A histidine sits in a short, glutamate-bearing loop between two helices of the target, a GTP-binding protein. This loop and the flanking helices form the site for a 114-residue nanobody. All structures and binding outcomes here are computational predictions, not experimental measurements.

Target sequence: MHIEHHPLISEFPEHRAAIHALKLSDAHFNRLAGEFEKLDKAITRAENGEEHLGDLALEVLKKQRLSLKDQLWDSLQKVVPN

Starting nanobody: QVQLVESGGGLVQAGGSLRLSCAASGSILGLNSSGWYRQAPGKQRELVAAILLGDLIIYADSVKGRFTLSRDNAKNTVYLQMNSLKPEDTAVYYCNVAERRQYWGQGTQVTVSS

The predicted pose of the binder on its target:
């Protein structure tokens, strides 16, 4: 299976190594990263016209994606080198 | 044409449970994008729970951990199990199926008394 894009790395490109390390070592981080990627895929498909979502569902997806991004960033900040 | 038949609403006291059902009939390709919305008096319709992309299930934050969305593809039916109901859950609940266009049920009233 090919994932078309790596949206978490795209959000934090300067932290690619930390993202990969945390996905392997931190089950909580790995789960949140997976949820972020699923939400981002659904949003992208809806905005491309590939999925028929109403505005209300899209709004919920965007809010939840932002919440996940913030949580992932909090974890990344704890391990980013000085 | 697609028809959606909702059932399972009613009056229940706070802390109680209800299970909503939405049976889809007609020329439907599947339940890959389907779910439940609700509208309380004086408020905008809001998402409660939905299946997206055939297998991604999302919930509004206000219902996470209390409501469970499921489906039976053989029966073309989507279910919403509502536990630990609160007066704030009082609303008309609408089934939605999205394919080339969106289809809506007529709504079923859920009333949660304190």
């Amino acid at each position: 299976m090919h994932i078309e894009h790596h949206p978490l790395i795209s959000e934090f490109p300067e932290h690619r190594a930390a993202i990969h390390a945390l996905k392997l070592s931190d089950a909580h981080f790995n789960r949140l990263a997976g949820e972020f990627e699923k939400l981002d895929k659904a949003i992208t498909r809806a905005e491309n016209g590939e999925e028929h979502l109403g505005d209300l569902a899209l709004e919920v997806l965007k809010k939840q994606r932002l919440s996940l991004k913030d949580q992932l960033w909090d974890s990344l900040q704890k391990v980013v080198p000085n | 044409q697609v028809q959606l038949v909702e059932s399972g609403g009613g009056l229940v006291q706070a802390g109680g449970s209800l299970r909503l059902s939405c049976a889809a009939s007609g020329s439907i390709l599947g339940l890959n994008s389907s779910g439940w919305y609700r509208q309380a008096p004086g408020k905008q319709r809001e998402l409660v729970a939905a299946i997206l992309l055939g297998d991604l299930i999302i919930y509004a934050d206000s219902v996470k951990g209390r409501f469970t969305l499921s489906r039976d593809n053989a029966k073309n039916t989507v279910y919403l199990q509502m536990n630990s109901l609160k007066p704030e859950d009082t609303a008309v609940y609408y089934c939605n199926v999205a394919e080339r266009r969106q289809y809506w049920g007529q709504g079923t009233q859920v009333t949660v008394s304190s």

Residues are numbered sequentially along each chain, without an antibody numbering scheme. The loop spans target Gly49 to Gly54, with the histidine at position 52. One helix presents Lys38, Leu39 and Ala42, and the other Leu56, Ala57, Val60, Leu61 and Gln64. Each mutant is built on and compared with the template, the best design so far. Swaps are always in the nanobody.

## Mutant 1

Ser33Pro in CDR1 is combined with Leu52Trp and Gly54Asp in CDR2. Ser33 hydrogen-bonds to target Glu51, Leu52 lies against target Leu53 and Leu61, and Gly54 has no stable partner. The mutant ranks worse. Its complex cannot be modelled with confidence, so contacts do not explain the decline.

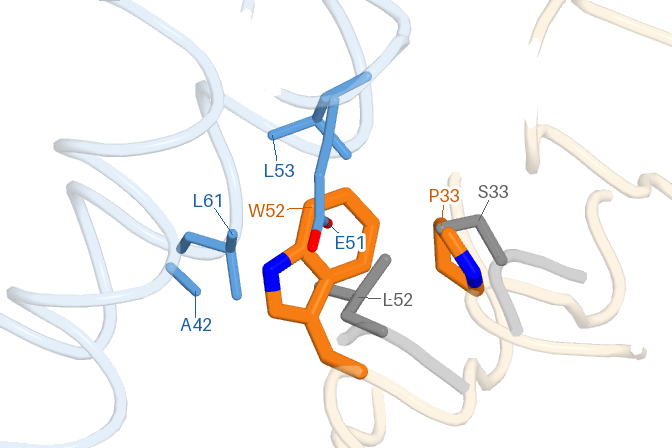
Leu52Trp and Ser33Pro near target Ala42, Glu51, Leu53 and Leu61, with old side chains gray, new ones orange and target residues blue. In every panel, a dashed line is a polar contact in that particular model; some don't hold up in repeat predictions, and the text doesn't count them.

## Mutant 2

Leu52Gln accompanies two CDR3 swaps, Ala98Tyr and Arg100Pro. Leu52 contacts the two target leucines, while Ala98 rests on target His52 and Arg100 grazes it. Predicted affinity is lower, and no reliable pose emerges. A polar amide may suit the leucine patch poorly, or tyrosine may crowd the loop.

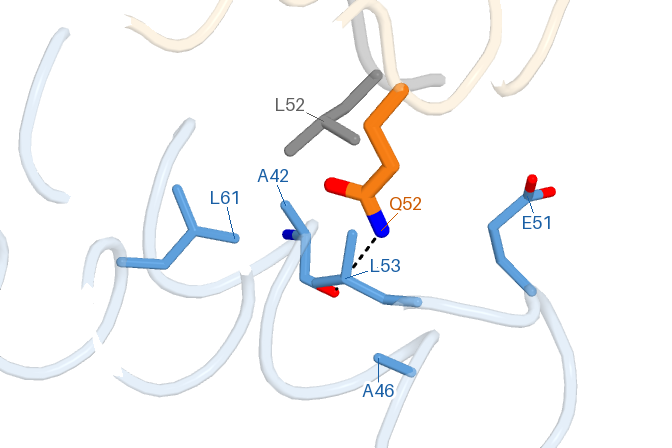
Leu52Gln among target Ala42, Glu51, Leu53 and Leu61.

## Mutant 3

The swaps are Leu53Trp, Arg100Tyr and Gln102Asn. Nanobody Leu53, in CDR2, touches target Ala42, Arg45 and Glu51, whereas the two CDR3 residues only brush the target loop. This combination underperforms in silico. Its placement is uncertain, though the bulk of tryptophan at an existing contact is one possible cause.

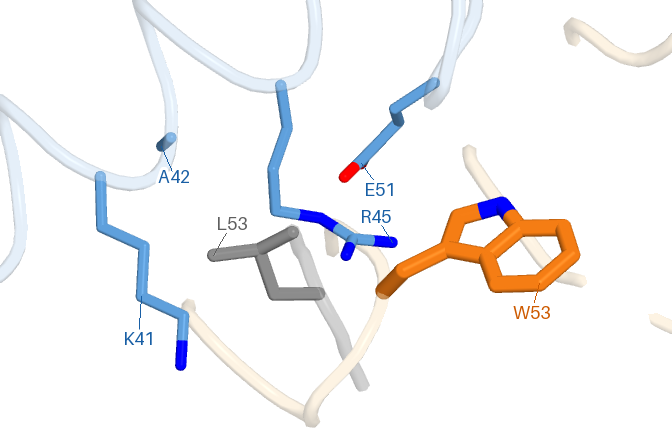
Leu53Trp beside target Lys41, Ala42, Arg45 and Glu51.

## Mutant 4

Leu52Tyr, Tyr59Leu and Gln102Tyr enter together. Leu52 covers target Leu53 and Leu61, the backbone of Tyr59 in CDR2 hydrogen-bonds to target Gln64, and Gln102 skims the loop. The set is predicted to impair binding. No dependable geometry is obtained, leaving open whether a hydroxyl near the target leucines is responsible.

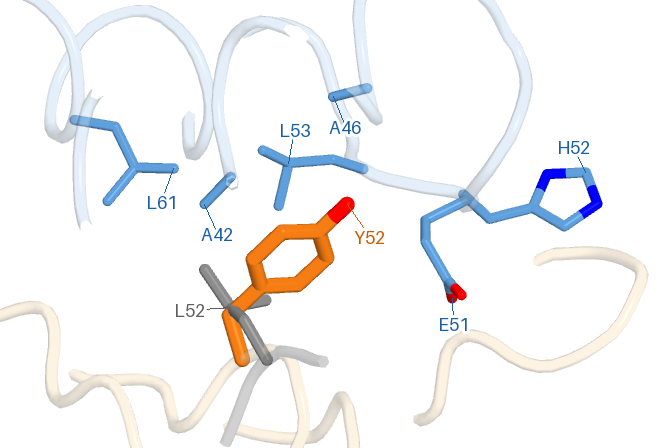
Leu52Tyr near target Glu51, His52, Leu53 and Leu61.

## Mutant 5

Leu53Asp and Ile58Trp in CDR2 join Gln102Tyr. Nanobody Leu53 meets target Ala42, Arg45 and Glu51, Ile58 leans on target Leu61, and Gln102 lies at the loop's edge. Predicted affinity is much lower, and the pose is unresolved. Aspartate could be repelled by Glu51, and tryptophan may not fit against the helix.

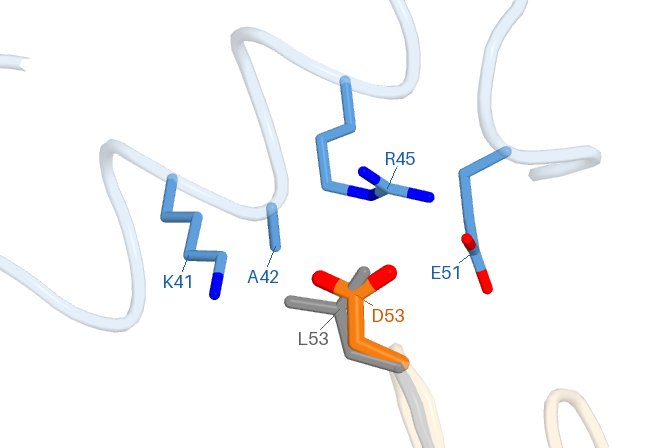
Leu53Asp laid onto the template's pose, with target Lys41, Ala42, Arg45 and Glu51.

## Mutant 6

Ser33Lys, Leu52Met and Tyr59Gln replace residues that contact, respectively, target Glu51, the leucine pair and, through the backbone, Gln64. The mutant ranks below the template and yields no trustworthy complex. Lysine could in principle pair with Glu51, but its length may be awkward where a small serine reaches the target.

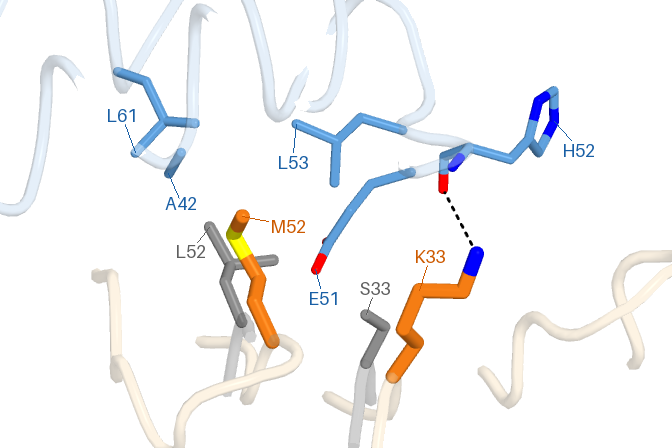
Leu52Met and Ser33Lys near target Glu51, His52, Leu53 and Leu61.

## Mutant 7

This mutant carries Ser33Arg, Leu56Glu and Arg100Lys. Ser33 bonds to target Glu51, nanobody Leu56 in CDR2 lies along target Lys38, and Arg100 scarcely reaches target His52. It underperforms by a wide margin in silico, with no credible pose. Opposite charges near Glu51 and Lys38 are not enough here, perhaps because they cost a close fit and a nonpolar contact.

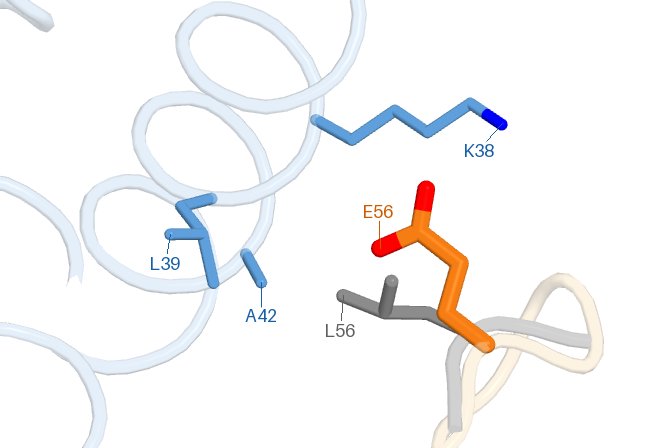
Leu56Glu beside target Lys38, Leu39 and Ala42.

## Mutant 8

Gly54Asp is combined with Ala98Gly and Arg100Gly. Nanobody Gly54 has no consistent contact, Ala98 sits against target His52, and Arg100 grazes that residue. Predicted affinity is higher, and the mutant becomes the template.

Asp54 forms a salt bridge with target Arg45, both glycines touch His52 only lightly, and nanobody Leu53 loses target Ala42. The charge pair and extra room beside the loop are both plausible contributors, and they are not tested separately.

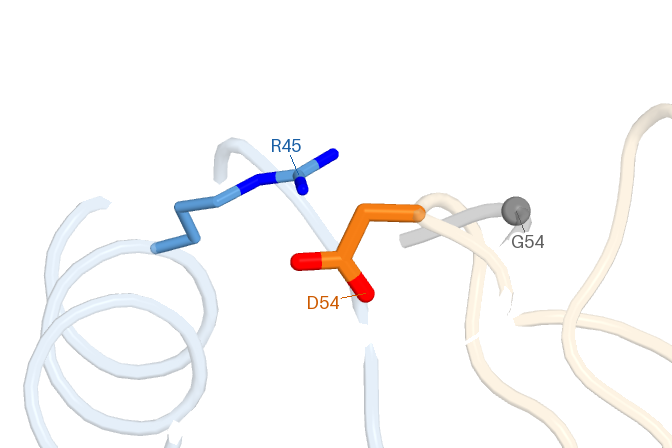
Gly54Asp with target Arg45.

## Mutant 9

The swaps are Leu31Asp in CDR1, Leu53Lys and Tyr59Phe. Leu31 makes no lasting contact, nanobody Leu53 touches target Glu51 and bonds to it through the backbone, and the Tyr59 backbone bonds to target Gln64. The mutant outperforms the template in silico and replaces it.

Lys53 keeps the Glu51 contacts and adds a hydrogen bond to the backbone of target Glu50. Phe59 retains the Gln64 bond, and Asp31 stays clear of the target. Lysine plausibly suits the acidic loop, but its share of the gain is unknown.

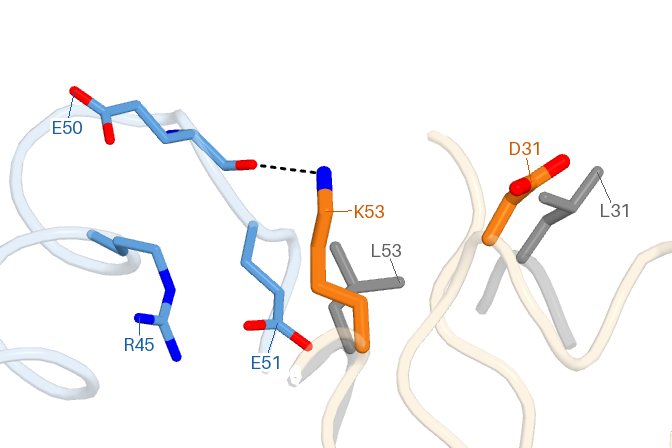
Leu53Lys and Leu31Asp, with target Arg45, Glu50 and Glu51.

## Mutant 10

Ser33His, Leu52Val and Leu56Met are introduced. In this template, Ser33 bonds to the backbone of target His52, Leu52 contacts target Leu53, and nanobody Leu56 brushes target Lys38, Leu39 and Ala42. The swaps are predicted to impair binding.

His33 trades the hydrogen bond for contact with target Leu53, which Val52 also touches. Met56 settles against Lys38 and Leu39, while Asp54 loses its packing against target Arg45. The shorter valine may fill the hydrophobic patch less well.

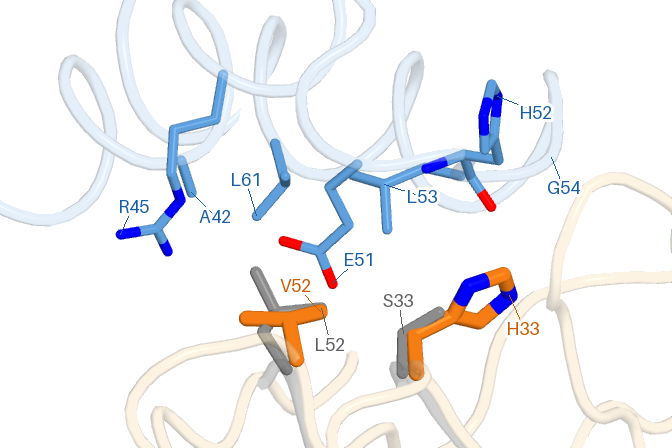
Leu52Val and Ser33His near target Glu51, His52, Leu53 and Leu61.

## Mutant 11

Ser33Asn, Gly98Ser and Gln102Thr all face the target loop, where Ser33 bonds to the His52 backbone, Gly98 grazes His52 and Gln102 rests on Gly54. The mutant ranks worse.

Asn33 keeps the bond and adds one to target Glu51, while Ser98 and Thr102 make only glancing contact with His52. However, Lys53 loses its bonds to target Glu50 and Glu51, and Asp54 its packing against target Arg45. The local gain seems to come at the expense of CDR2.

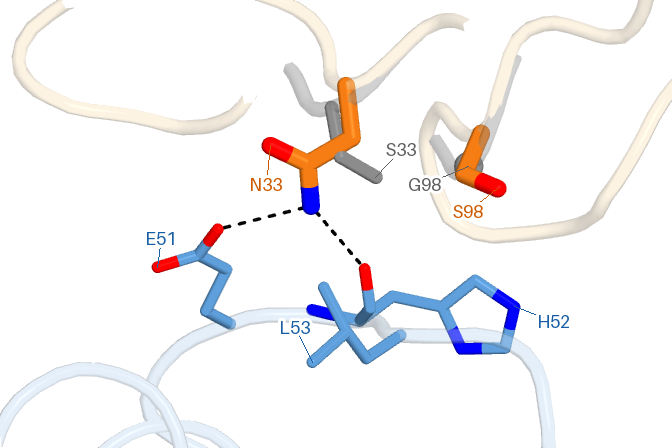
Ser33Asn and Gly98Ser beside target Glu51, His52 and Leu53.

## Mutant 12

Ser33Pro alone replaces the serine that hydrogen-bonds to the backbone of target His52. The swap is predicted to improve binding and is carried forward.

Pro33 lies against target Glu51 and Leu53. The gain comes despite the loss of the hydrogen bond and of Asp54's packing against target Arg45. A compact, rigid ring probably fits this spot well and may also steady CDR1.

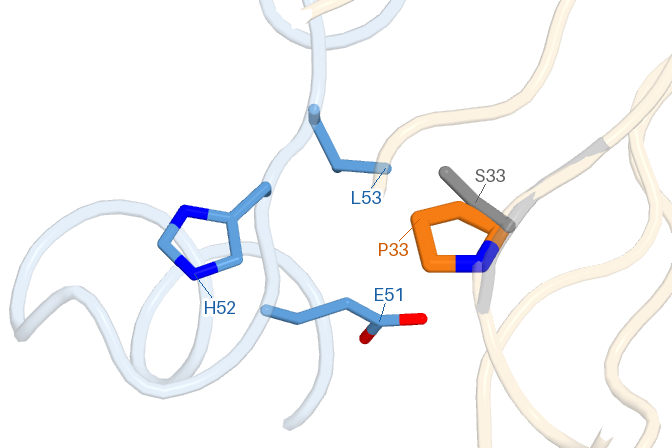
Ser33Pro beside target Glu51, His52 and Leu53.

## Mutant 13

Asp31Thr accompanies Leu56Phe and Gln102Phe. Asp31 has no steady partner, nanobody Leu56 contacts target Lys38, and Gln102 bonds to the backbone of target His52 while touching target Gly54. Predicted affinity is lower.

Thr31 remains away from the target, Phe56 reaches target Lys38 and Leu39, and Phe102 spreads over target His52, Leu53 and Gly54. Broader aromatic contact may fail to repay the lost glutamine hydrogen bond.

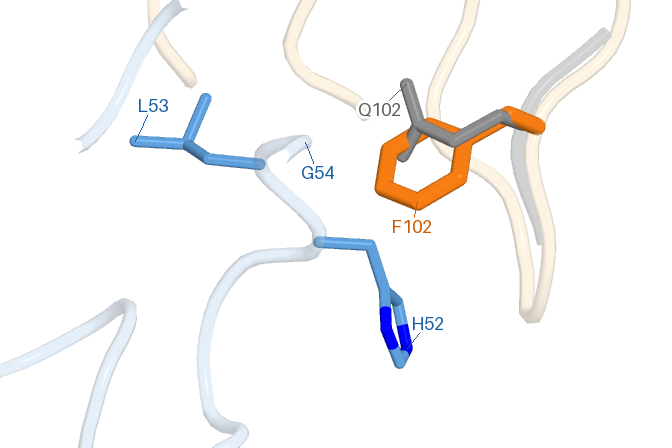
Gln102Phe against target His52, Leu53 and Gly54.

## Mutant 14

Lys53Leu, Phe59Tyr and Gly100Arg restore starting residues. Lys53 touches target Glu51 and bonds to it through the backbone, the Phe59 backbone bonds to target Gln64, and Gly100 skims target His52. The ranking is essentially unchanged, and the template stays.

Those contacts persist, nanobody Leu53 adds a backbone bond to target Arg45, and Gln102 slips off target Gly54. Unless their effects cancel, these side chains matter little here, as expected where the bonds use the backbone.

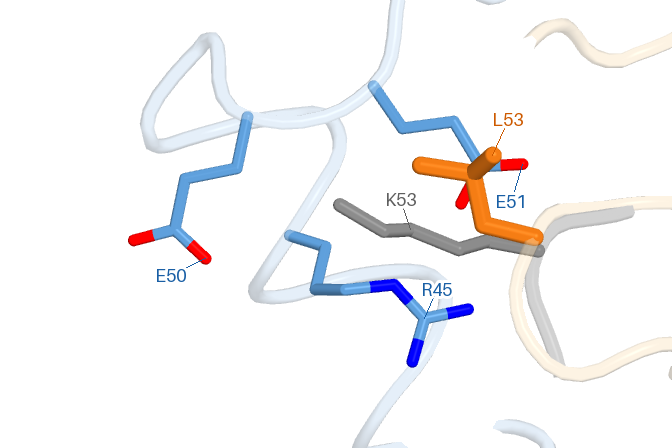
Lys53Leu near target Arg45, Glu50 and Glu51.

## Mutant 15

Leu52Trp is combined with Asn96Leu and Glu99Lys in CDR3. Leu52 contacts target Glu51, Leu53 and Leu61, Asn96 has no stable contact, and Glu99 grazes target His52. The mutant ranks better and becomes the template.

Trp52 spans target Ala42, Leu53 and Leu61, Leu96 also meets target Leu53, and Lys99 just reaches target Glu50. Framework Tyr37 gains hydrogen bonds to the backbone of target Leu53 and Ala57. The Asp54 backbone now bonds to target Lys38, but the Arg45 salt bridge and the Lys53 contacts with Glu51 disappear.

Fuller burial of target Leu53 is a likely benefit, although no swap is isolated. All the swaps of mutant 1 are now present, which suggests that their value depends on the surrounding residues.

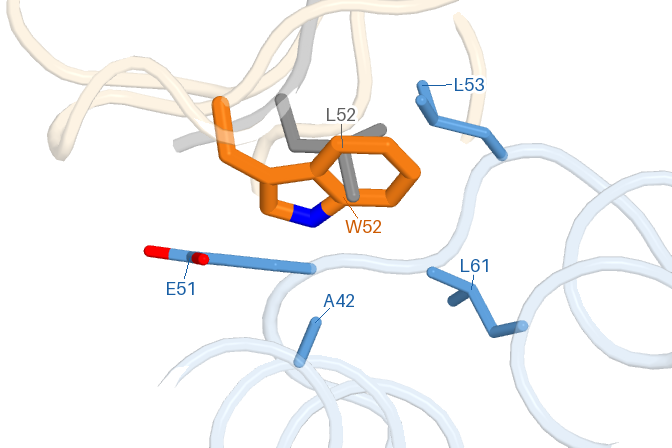
Leu52Trp among target Ala42, Glu51, Leu53 and Leu61.

## Mutant 16

The swaps are Pro33Val, Ser34Val and Leu96Phe. Pro33 contacts target Glu51 and Leu53, neighboring Ser34 brushes that leucine, and Leu96 rests on it. The mutant ranks far worse and cannot be placed reliably. Branched or larger side chains may overfill the space around target Leu53.

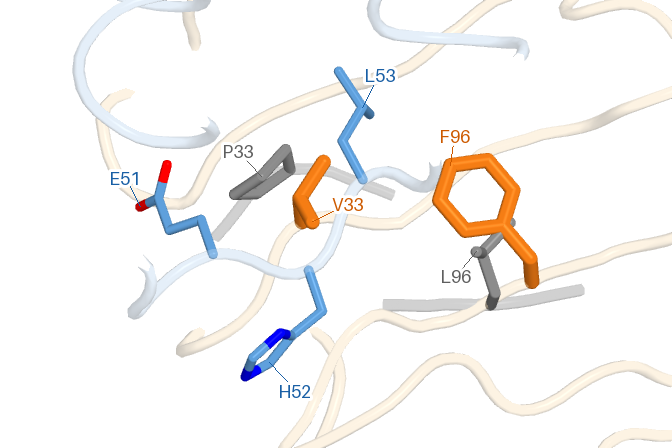
Pro33Val and Leu96Phe near target Glu51, His52 and Leu53.

## Mutant 17

Gly98Leu alone replaces a glycine that lightly touches the target loop from Glu50 to Leu53. Predicted affinity is much lower.

Leu98 presses against target Glu51, His52 and Leu53, and Gln102 loses contact with that leucine. Position 98 probably needs minimal bulk or glycine's backbone freedom, consistent with the poorer mutants carrying serine or tyrosine there.

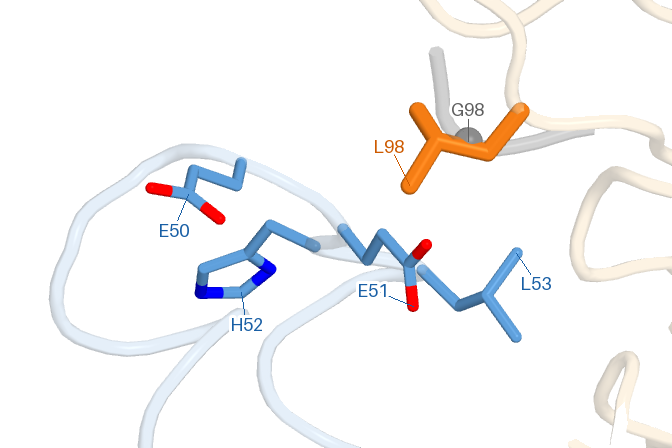
Gly98Leu against target Glu50, Glu51, His52 and Leu53.

## Best design and target preferences

Mutant 15 is the best design overall. It ranks far better than the starting nanobody, and its interface is predicted with moderate confidence. It carries Leu31Asp, Ser33Pro, Leu52Trp, Leu53Lys, Gly54Asp, Tyr59Phe, Asn96Leu, Ala98Gly, Glu99Lys and Arg100Gly.

Final sequence: QVQLVESGGGLVQAGGSLRLSCAASGSILGDNPSGWYRQAPGKQRELVAAIWKDDLIIFADSVKGRFTLSRDNAKNTVYLQMNSLKPEDTAVYYCLVGKGRQYWGQGTQVTVSS

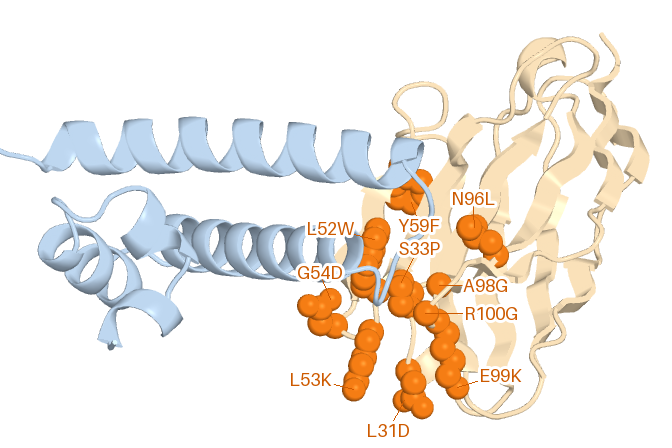
The final complex, with the target pale blue, the nanobody pale orange and side chains that differ from the start as orange spheres.

The predictions favor a close, largely nonpolar fit around target Leu53, supplied by nanobody Pro33, Trp52, Leu96 and Gln102. Trp52 extends this surface to target Ala42 and Leu61. Aliphatic side chains cover the helices, with framework Leu47 and CDR2 Ile58 near target Ala57 and Val60, and nanobody Leu56 on target Lys38 and Leu39. Hydrogen bonds involving backbone atoms complete the interface, linking Tyr37 to target Leu53 and Ala57, Asp54 to target Lys38, and Gly100 to target Glu50. Nanobody positions 53, 59 and 100 appear tolerant of some variation.

Single swaps give the clearest support for proline at position 33 and glycine at 98, where added bulk is best avoided. Combined swaps argue more tentatively against long charged residues at 33, aspartate at 53, glutamate at 56, and aromatics at 58, 96 and 102. Overall, the models favor side chains that fit the available space over those that simply add contacts or opposite charges.